User: The target is a DUF3168 domain-containing protein from Nocardiopsis: MSVLIEPLLIAWLSQDMSITVTTETPPSLEARVPLVQVARISGSDDGYRLDHPIVDVTAWASDRLAAARLAGQVRDSMIRLWRYGEYRGAVVTDVEIRPAACWVPYDNTAVRRYAATYHLTTHPA

The starting minibinder is: DFEAFIAAIQEEFENLLEAFEEAFEKDGGDGGLSEEDQDKLEEAINEEFQEQNEAFRAFARSH

The predicted pose of the binder on its target:
């Protein structure tokens, strides 16, 4: 059975960074930042154990620099997960980071975001 | 080693952000970024992430 990447990353990132990690943005986002949003947007598997998820990880914060700083912390945490080895019965054996193309204005000017796309390779331990 | 690698990329990224923070404070510190300044920051951050991805992949190949 393939690794479920969203639960895995929620658990790891929330533990490693001591931060709220979600799949959907909550209501009243400006009162809830900083937080990290995880969404598997694509990827392939071999129908057995190996999976290649493509995951958007979005850092939400109160200003542009805070969002960028948080995104850097996510990158660091993802690299630590790669180094960690087995976590919750899963191994992340490869991490490739592709930054987002641009800042996207958000209707609520009290929040900012920075997203990066992570191409991962995973298998069960 | 891995700890030195991660510390180096953390320091490089923080130095980049501090430089932008200082530049924005010089522009009056109103907290708003012009569209041009937003583009510059995004381009710099994206380039840094790409460079660090290449560095990480090289590090991973040697281990």
């Amino acid at each position: 059975m393939s690794v479920l990447i969203e639960p895995l990353l929620i658990a790891w990132l929330s533990q490693d960074m001591s931060i709220t990690v979600t799949t959907e943005t909550p209501p009243s986002l400006e009162a809830r930042v900083p937080l990290v949003q995880v969404a598997r947007i694509s990827g392939s598997d071999d129908g057995y154990r190996l999976d290649h998820p493509i995951v958007d990880v979005t850092a939400w914060a109160s200003d542009r620099l805070a969002a960028a700083r948080l995104a850097g912390q996510v990158r660091d945490s993802m690299i630590r997960l790669w180094r960690y080895g087995e976590y919750r019965g899963a191994v992340v054996t490869d991490v490739e980071i592709r930054p987002a193309a641009c800042w996207v204005p958000y209707d609520n000017t009290a929040v900012r975001r920075y997203a990066a796309t992570y191409h991962l390779t995973t298998h069960p331990a | 080693d891995f700890e030195a690698f991660i510390a180096a990329i953390q320091e490089e990224f923080e130095n980049l952000l501090e430089a932008f923070e200082e530049a924005f404070e010089k522009d009056g510190g109103d907290g708003g970024l012009s569209e041009e300044d937003q583009d510059k920051l995004e381009e710099a951050i994206n380039e840094e992430f790409q460079e660090q991805n290449e560095a990480f992949r090289a590090f991973a190949r040697s281990h």

How does it sit?

Reply: All structures and binding effects here are inferred by computation, not observed. The binder has two helices joined by a loop. The first lies along the target helix running from R64 to R83, while the second spans that helix and the neighboring strands. Binder F49 sits between them, among target A71, G72, R75, I97, P99, Y114 and A116. Each mutant is compared with the baseline, the best design so far.

User: What about F to M at position 2 with F to Y at position 49?

Reply: The pair is predicted to impair binding severely. Binder F2 originally rests against target I79, R80 and R83, and F49 fills a largely nonpolar site. The mutant has no reliable placement, so neither substitution can be singled out.

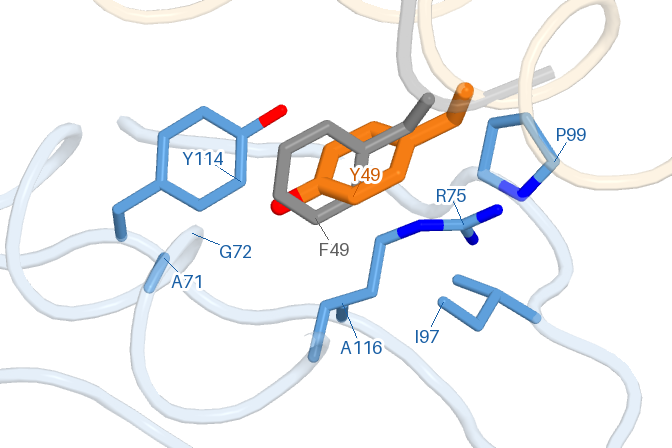
F to Y at position 49 near target R75, I97 and Y114, with the old side chain gray, the new orange and the target's residues blue. Dashes in these pictures mark polar contacts in a single prediction; the text goes by what most predictions agree on, which may be fewer bonds.

User: And I to M at position 6 with F to M at position 49?

Reply: The modelled interaction gets stronger, and this becomes the baseline. Binder M6 keeps isoleucine's contacts with target D76 and I79, while M49 retains only R75 and P99. Flexible side chains may fit more easily, but the contacts don't explain the gain or assign credit.

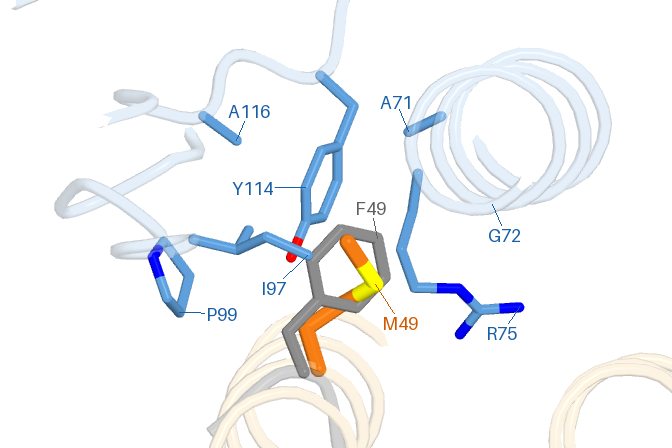
F to M at position 49, with target R75, I97, P99 and Y114.

User: L to F at position 41?

Reply: This is expected to enhance affinity and is carried forward. In the second helix, leucine touches target L65, whereas phenylalanine also reaches R64 and A68, probably covering more nonpolar surface. Binder D30 also gains a hydrogen bond to the backbone of target R64.

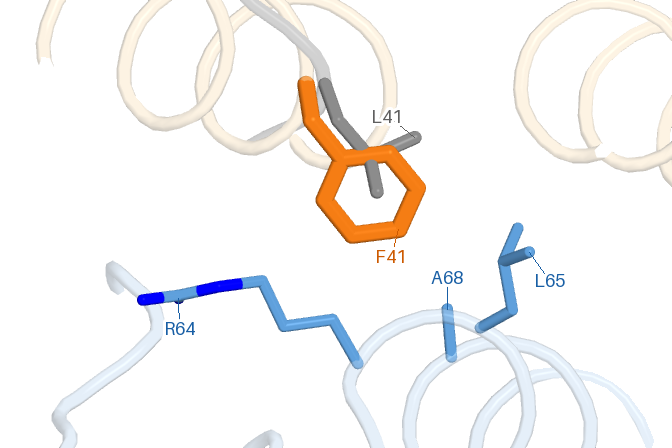
L to F at position 41, with target R64, L65 and A68.

User: D to N at position 30 with F to L at position 59?

Reply: Together they are computed to be highly unfavorable. In the binder's loop, D30 forms salt bridges with target R64 and R112, while F59 grazes target W82. Neither replacement holds a lasting contact. Losing the negative charge is a plausible cause, though it isn't isolated.

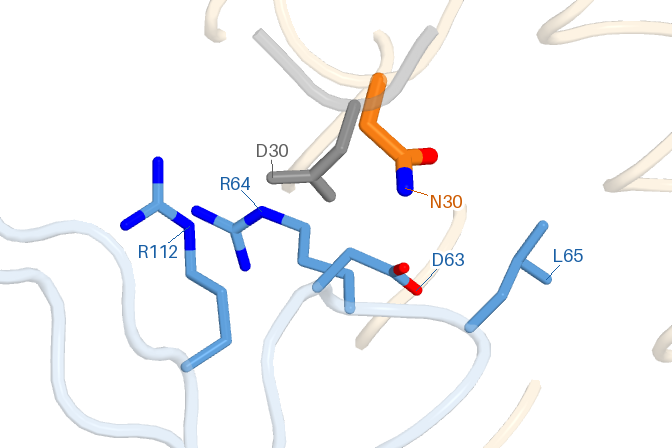
D to N at position 30, with target D63, R64 and R112.

User: Q to V at position 38 with Q to D at position 52?

Reply: These are predicted to improve binding, and both join the baseline. Binder V38 still touches target R64, without glutamine's hydrogen bond. D52 replaces a hydrogen bond to target R75 with a salt bridge, and binder I9 now meets R75 too. Charge pairing may help, although the substitutions share the credit.

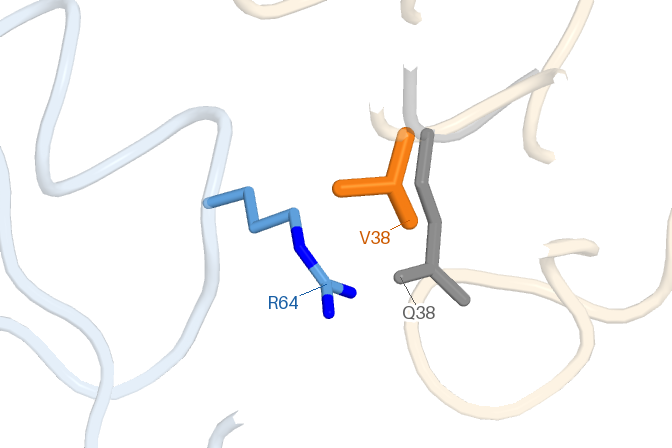
Q to V at position 38, beside target R64.

User: F to G at position 24 with F to H at position 56?

Reply: The modelled interaction gets much weaker. Glycine gives up binder F24's contact with target L65 and tends to destabilize helices. H56 keeps target W82 and hydrogen-bonds to the V95 backbone, but loses phenylalanine's packing against I79 and V95. Lost nonpolar contact at either site could be responsible.

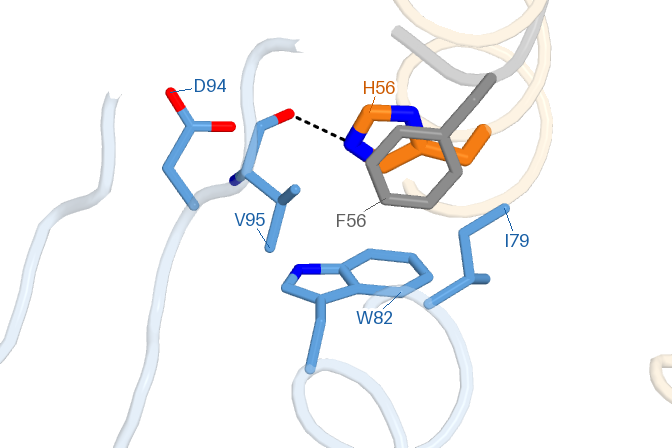
F to H at position 56, with target I79, W82 and V95.

User: F to L at position 2 with D to R at position 52?

Reply: Affinity is expected to fall sharply. The baseline has F2 against target I79 and R83, and D52 paired with target R75. Arginine could turn that attraction into repulsion, but the mutant's position is too uncertain to tell.

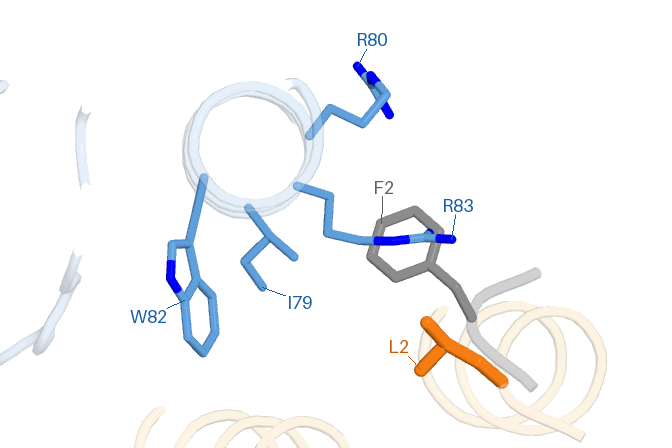
F to L at position 2, with target I79, W82 and R83.

User: D to F at position 30 with F to V at position 59?

Reply: This combination is predicted to impair binding greatly. Binder F30 touches target R64 but lacks aspartate's hydrogen bonds and salt bridges, and V59 loses the ring's contact with target W82. Either loss could matter.

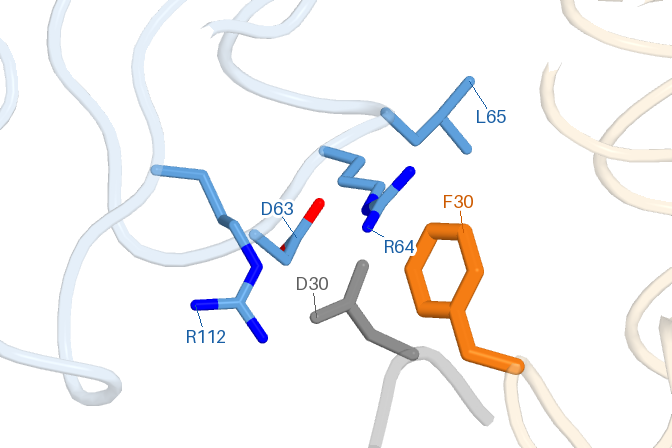
D to F at position 30, with target D63, R64 and R112.

User: F to Y at position 59?

Reply: Predicted binding is about the same, so F59 stays. Both rings lie against target W82, suggesting that this spot near the binder's end has room for a hydroxyl.

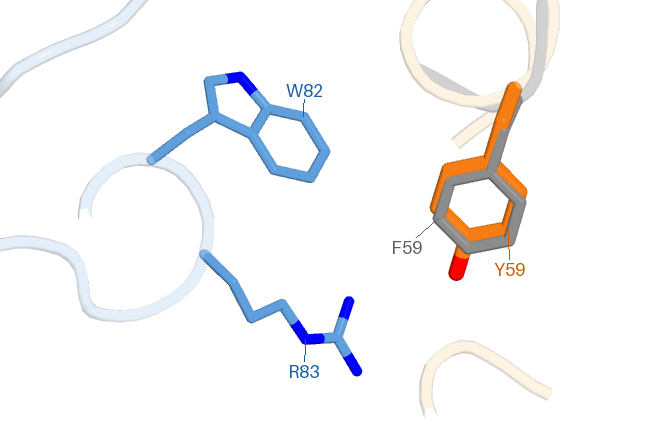
F to Y at position 59, with target W82 and R83.

User: Q to P at position 10?

Reply: That is computed to be very unfavorable. Binder Q10 hydrogen-bonds to target D76, whereas the mutant cannot be placed with confidence. Proline lacks the backbone hydrogen a helix needs, so it probably distorts the first helix.

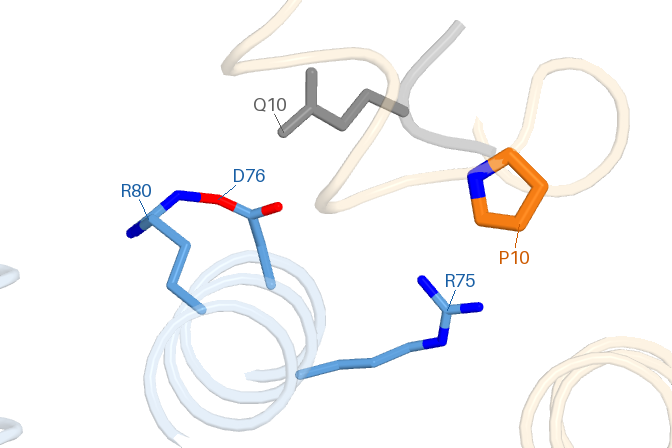
Q to P at position 10, with target R75, D76 and R80.

User: I to V at position 45?

Reply: The modelled interaction hardly changes, and I45 remains. Valine keeps the contacts with target A68 and Y114, so isoleucine's extra carbon seems dispensable.

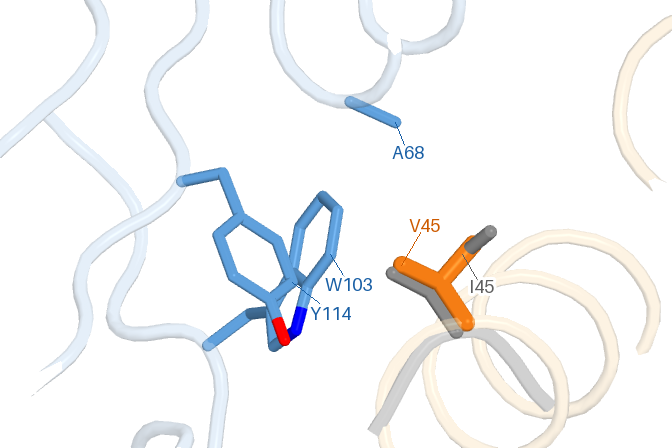
I to V at position 45, with target A68, W103 and Y114.

User: Q to Y at position 10?

Reply: Expected affinity holds steady, leaving the baseline as it is. Tyrosine only brushes target R75 and D76, dropping glutamine's hydrogen bond. That bond may contribute little, which supports helix distortion as the explanation for proline.

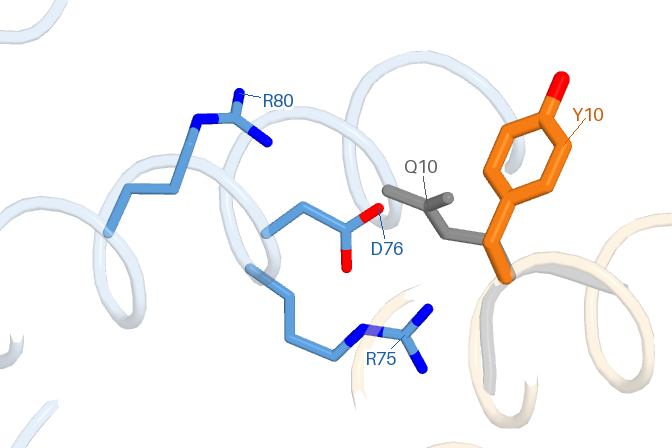
Q to Y at position 10, with target R75, D76 and R80.

User: F to Y at position 24 with M to Y at position 49?

Reply: The modelled interaction becomes far weaker. Binder residue 24 leaves target L65 and just skims D63. Residue 49 keeps target P99 but trades R75 for I97 and A116. Binder F41 also loses target R64 and L65, suggesting a wider shift.

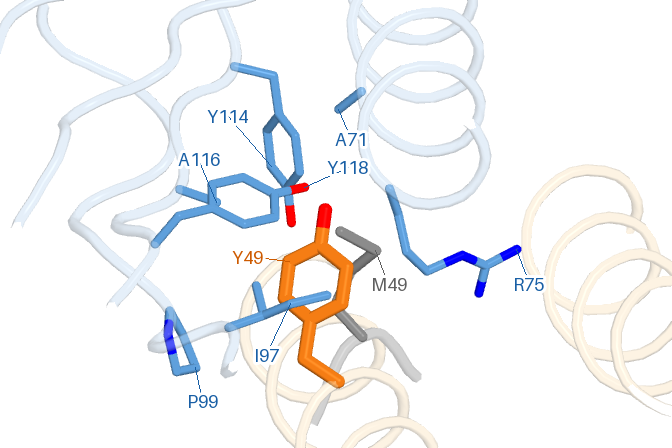
M to Y at position 49, with target R75, I97, P99 and A116.

User: And M to Y at position 49 alone?

Reply: It is predicted to impair binding heavily by itself. Tyrosine meets target I97 and A116 instead of R75 and P99, while binder I45 loses target A68 and N46 loses its packing against Y114. Since phenylalanine is accommodated in the starting design, the added hydroxyl may be too bulky or polar here.

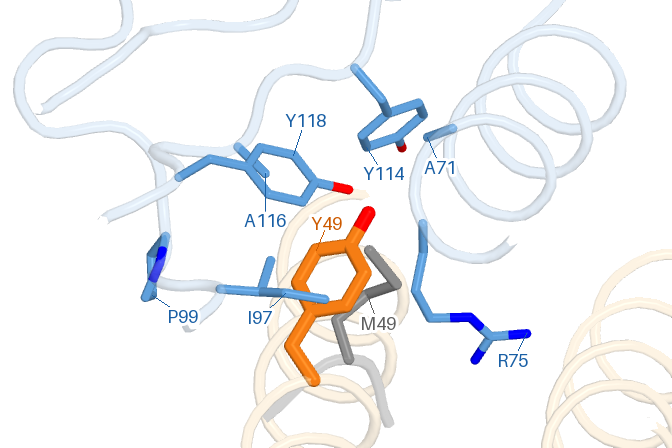
M to Y at position 49, with target A71, R75, I97 and A116.

User: D to N at position 30 with Q to R at position 50?

Reply: These are expected to reduce affinity. Binder R50 touches target P99 as glutamine does, but N30 again loses the hold on target D63, R64 and R112. That points toward the missing charge, without excluding an effect of arginine.

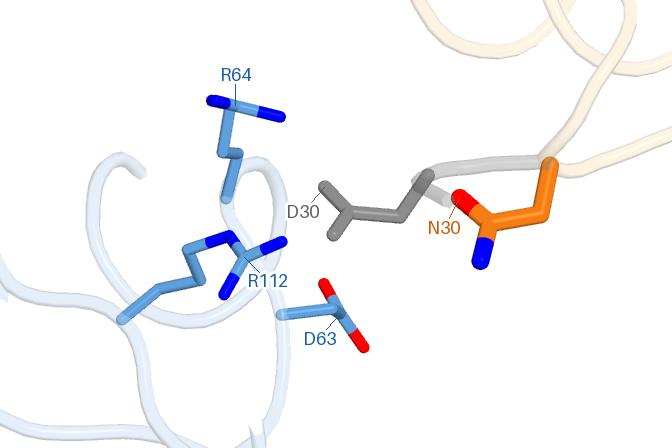
D to N at position 30, with target D63, R64 and R112.

User: Q to K at position 50 with N to D at position 53?

Reply: The pair is computed to be roughly neutral and isn't kept. Binder K50 still meets target P99. D53 preserves asparagine's hydrogen bond to the target I97 backbone but brings a negative charge near E96. Any repulsion appears small or offset.

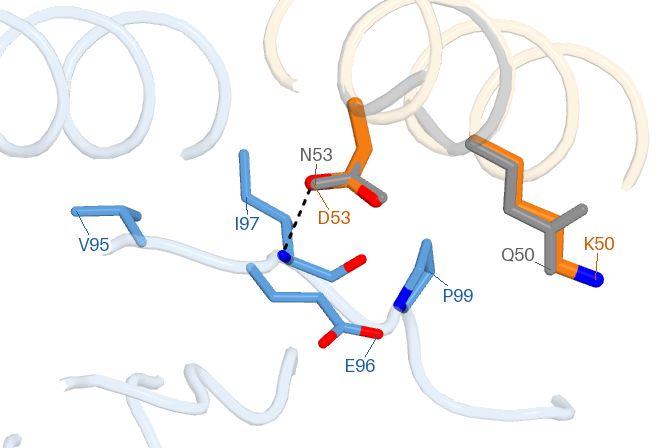
N to D at position 53 and Q to K at position 50, with target E96, I97 and P99.

User: L to M at position 33?

Reply: No real change in binding is predicted, so L33 stays. Either loop residue makes only glancing contact with target R64, presumably leaving little to gain or lose.

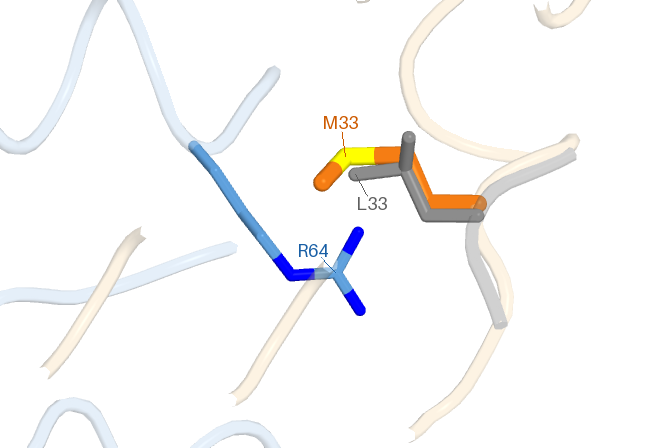
L to M at position 33, beside target R64.

User: Q to N at position 10?

Reply: The modelled interaction is essentially unchanged, and Q10 is retained. The shorter amide still hydrogen-bonds to target D76, though it no longer packs against it.

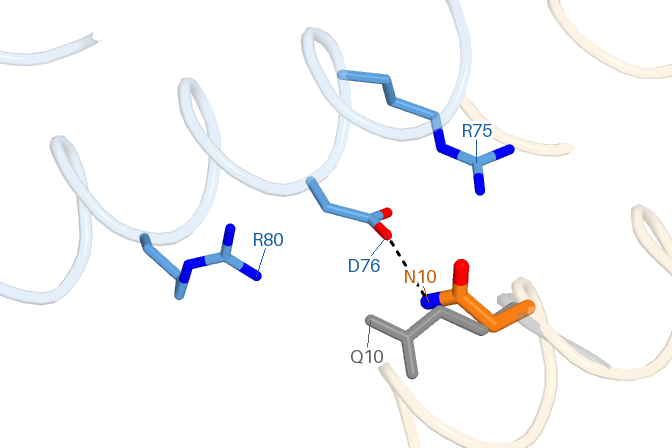
Q to N at position 10, with target R75, D76 and R80.

User: I to Q at position 9 with I to W at position 45?

Reply: A large drop in affinity is expected. Binder Q9 swaps packing against target R75 for a hydrogen bond. W45 keeps target A68 and Y114 and adds A101, but binder F13 loses A68. Tryptophan may crowd the interface, though the polar residue at 9 could also be costly.

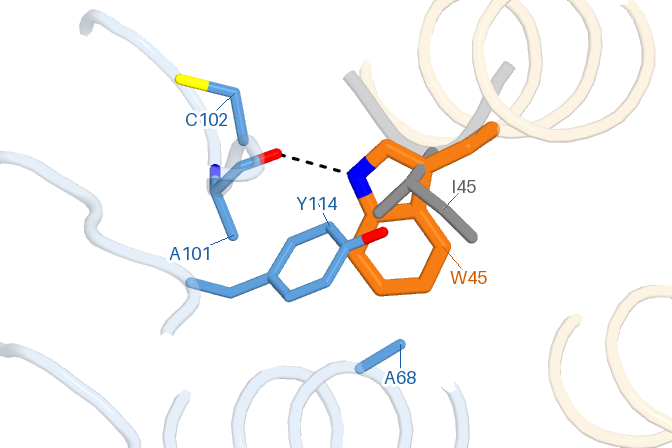
I to W at position 45, with target A68, A101 and Y114.

User: Which design comes out best?

Reply: The best overall is: DFEAFMAAIQEEFENLLEAFEEAFEKDGGDGGLSEEDVDKFEEAINEEMQEDNEAFRAFARSH

It carries I to M at position 6, Q to V at position 38, L to F at position 41, F to M at position 49 and Q to D at position 52. Its interface is confidently modelled, and it is predicted to bind much more strongly than the start.

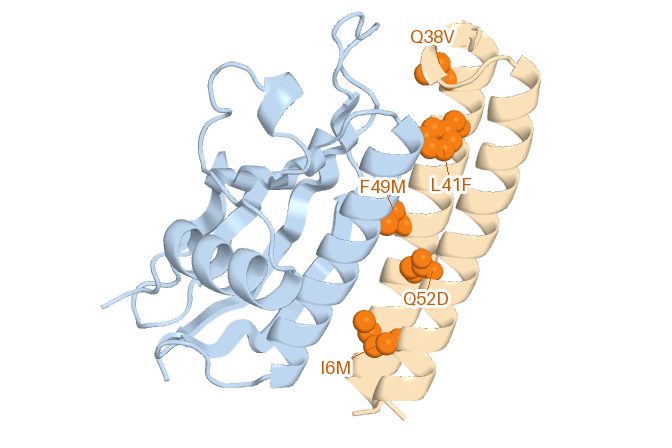
The final complex, with the target pale blue, the binder pale orange and side chains that differ from the start as orange spheres.

User: What does this target want from a binder?

Reply: The predictions favor nonpolar packing supported by acidic residues facing the target's arginines. Binder F41, covering target R64, L65 and A68, is the clearest individual gain. Position 45 suits isoleucine or valine, and 49 suits methionine. Paired substitutions support, less directly, aspartate at 30 for target R64 and R112, aspartate at 52 for R75, and phenylalanine at 2, 24 and 56. Position 59 accepts either phenylalanine or tyrosine against target W82, and positions 10 and 33 allow some variation.

The predictions most clearly argue against tyrosine at 49 and proline at 10. With less certainty, they also disfavor removing the charge at 30, reversing it at 52, placing tryptophan at 45, or shrinking the interface's aromatic side chains.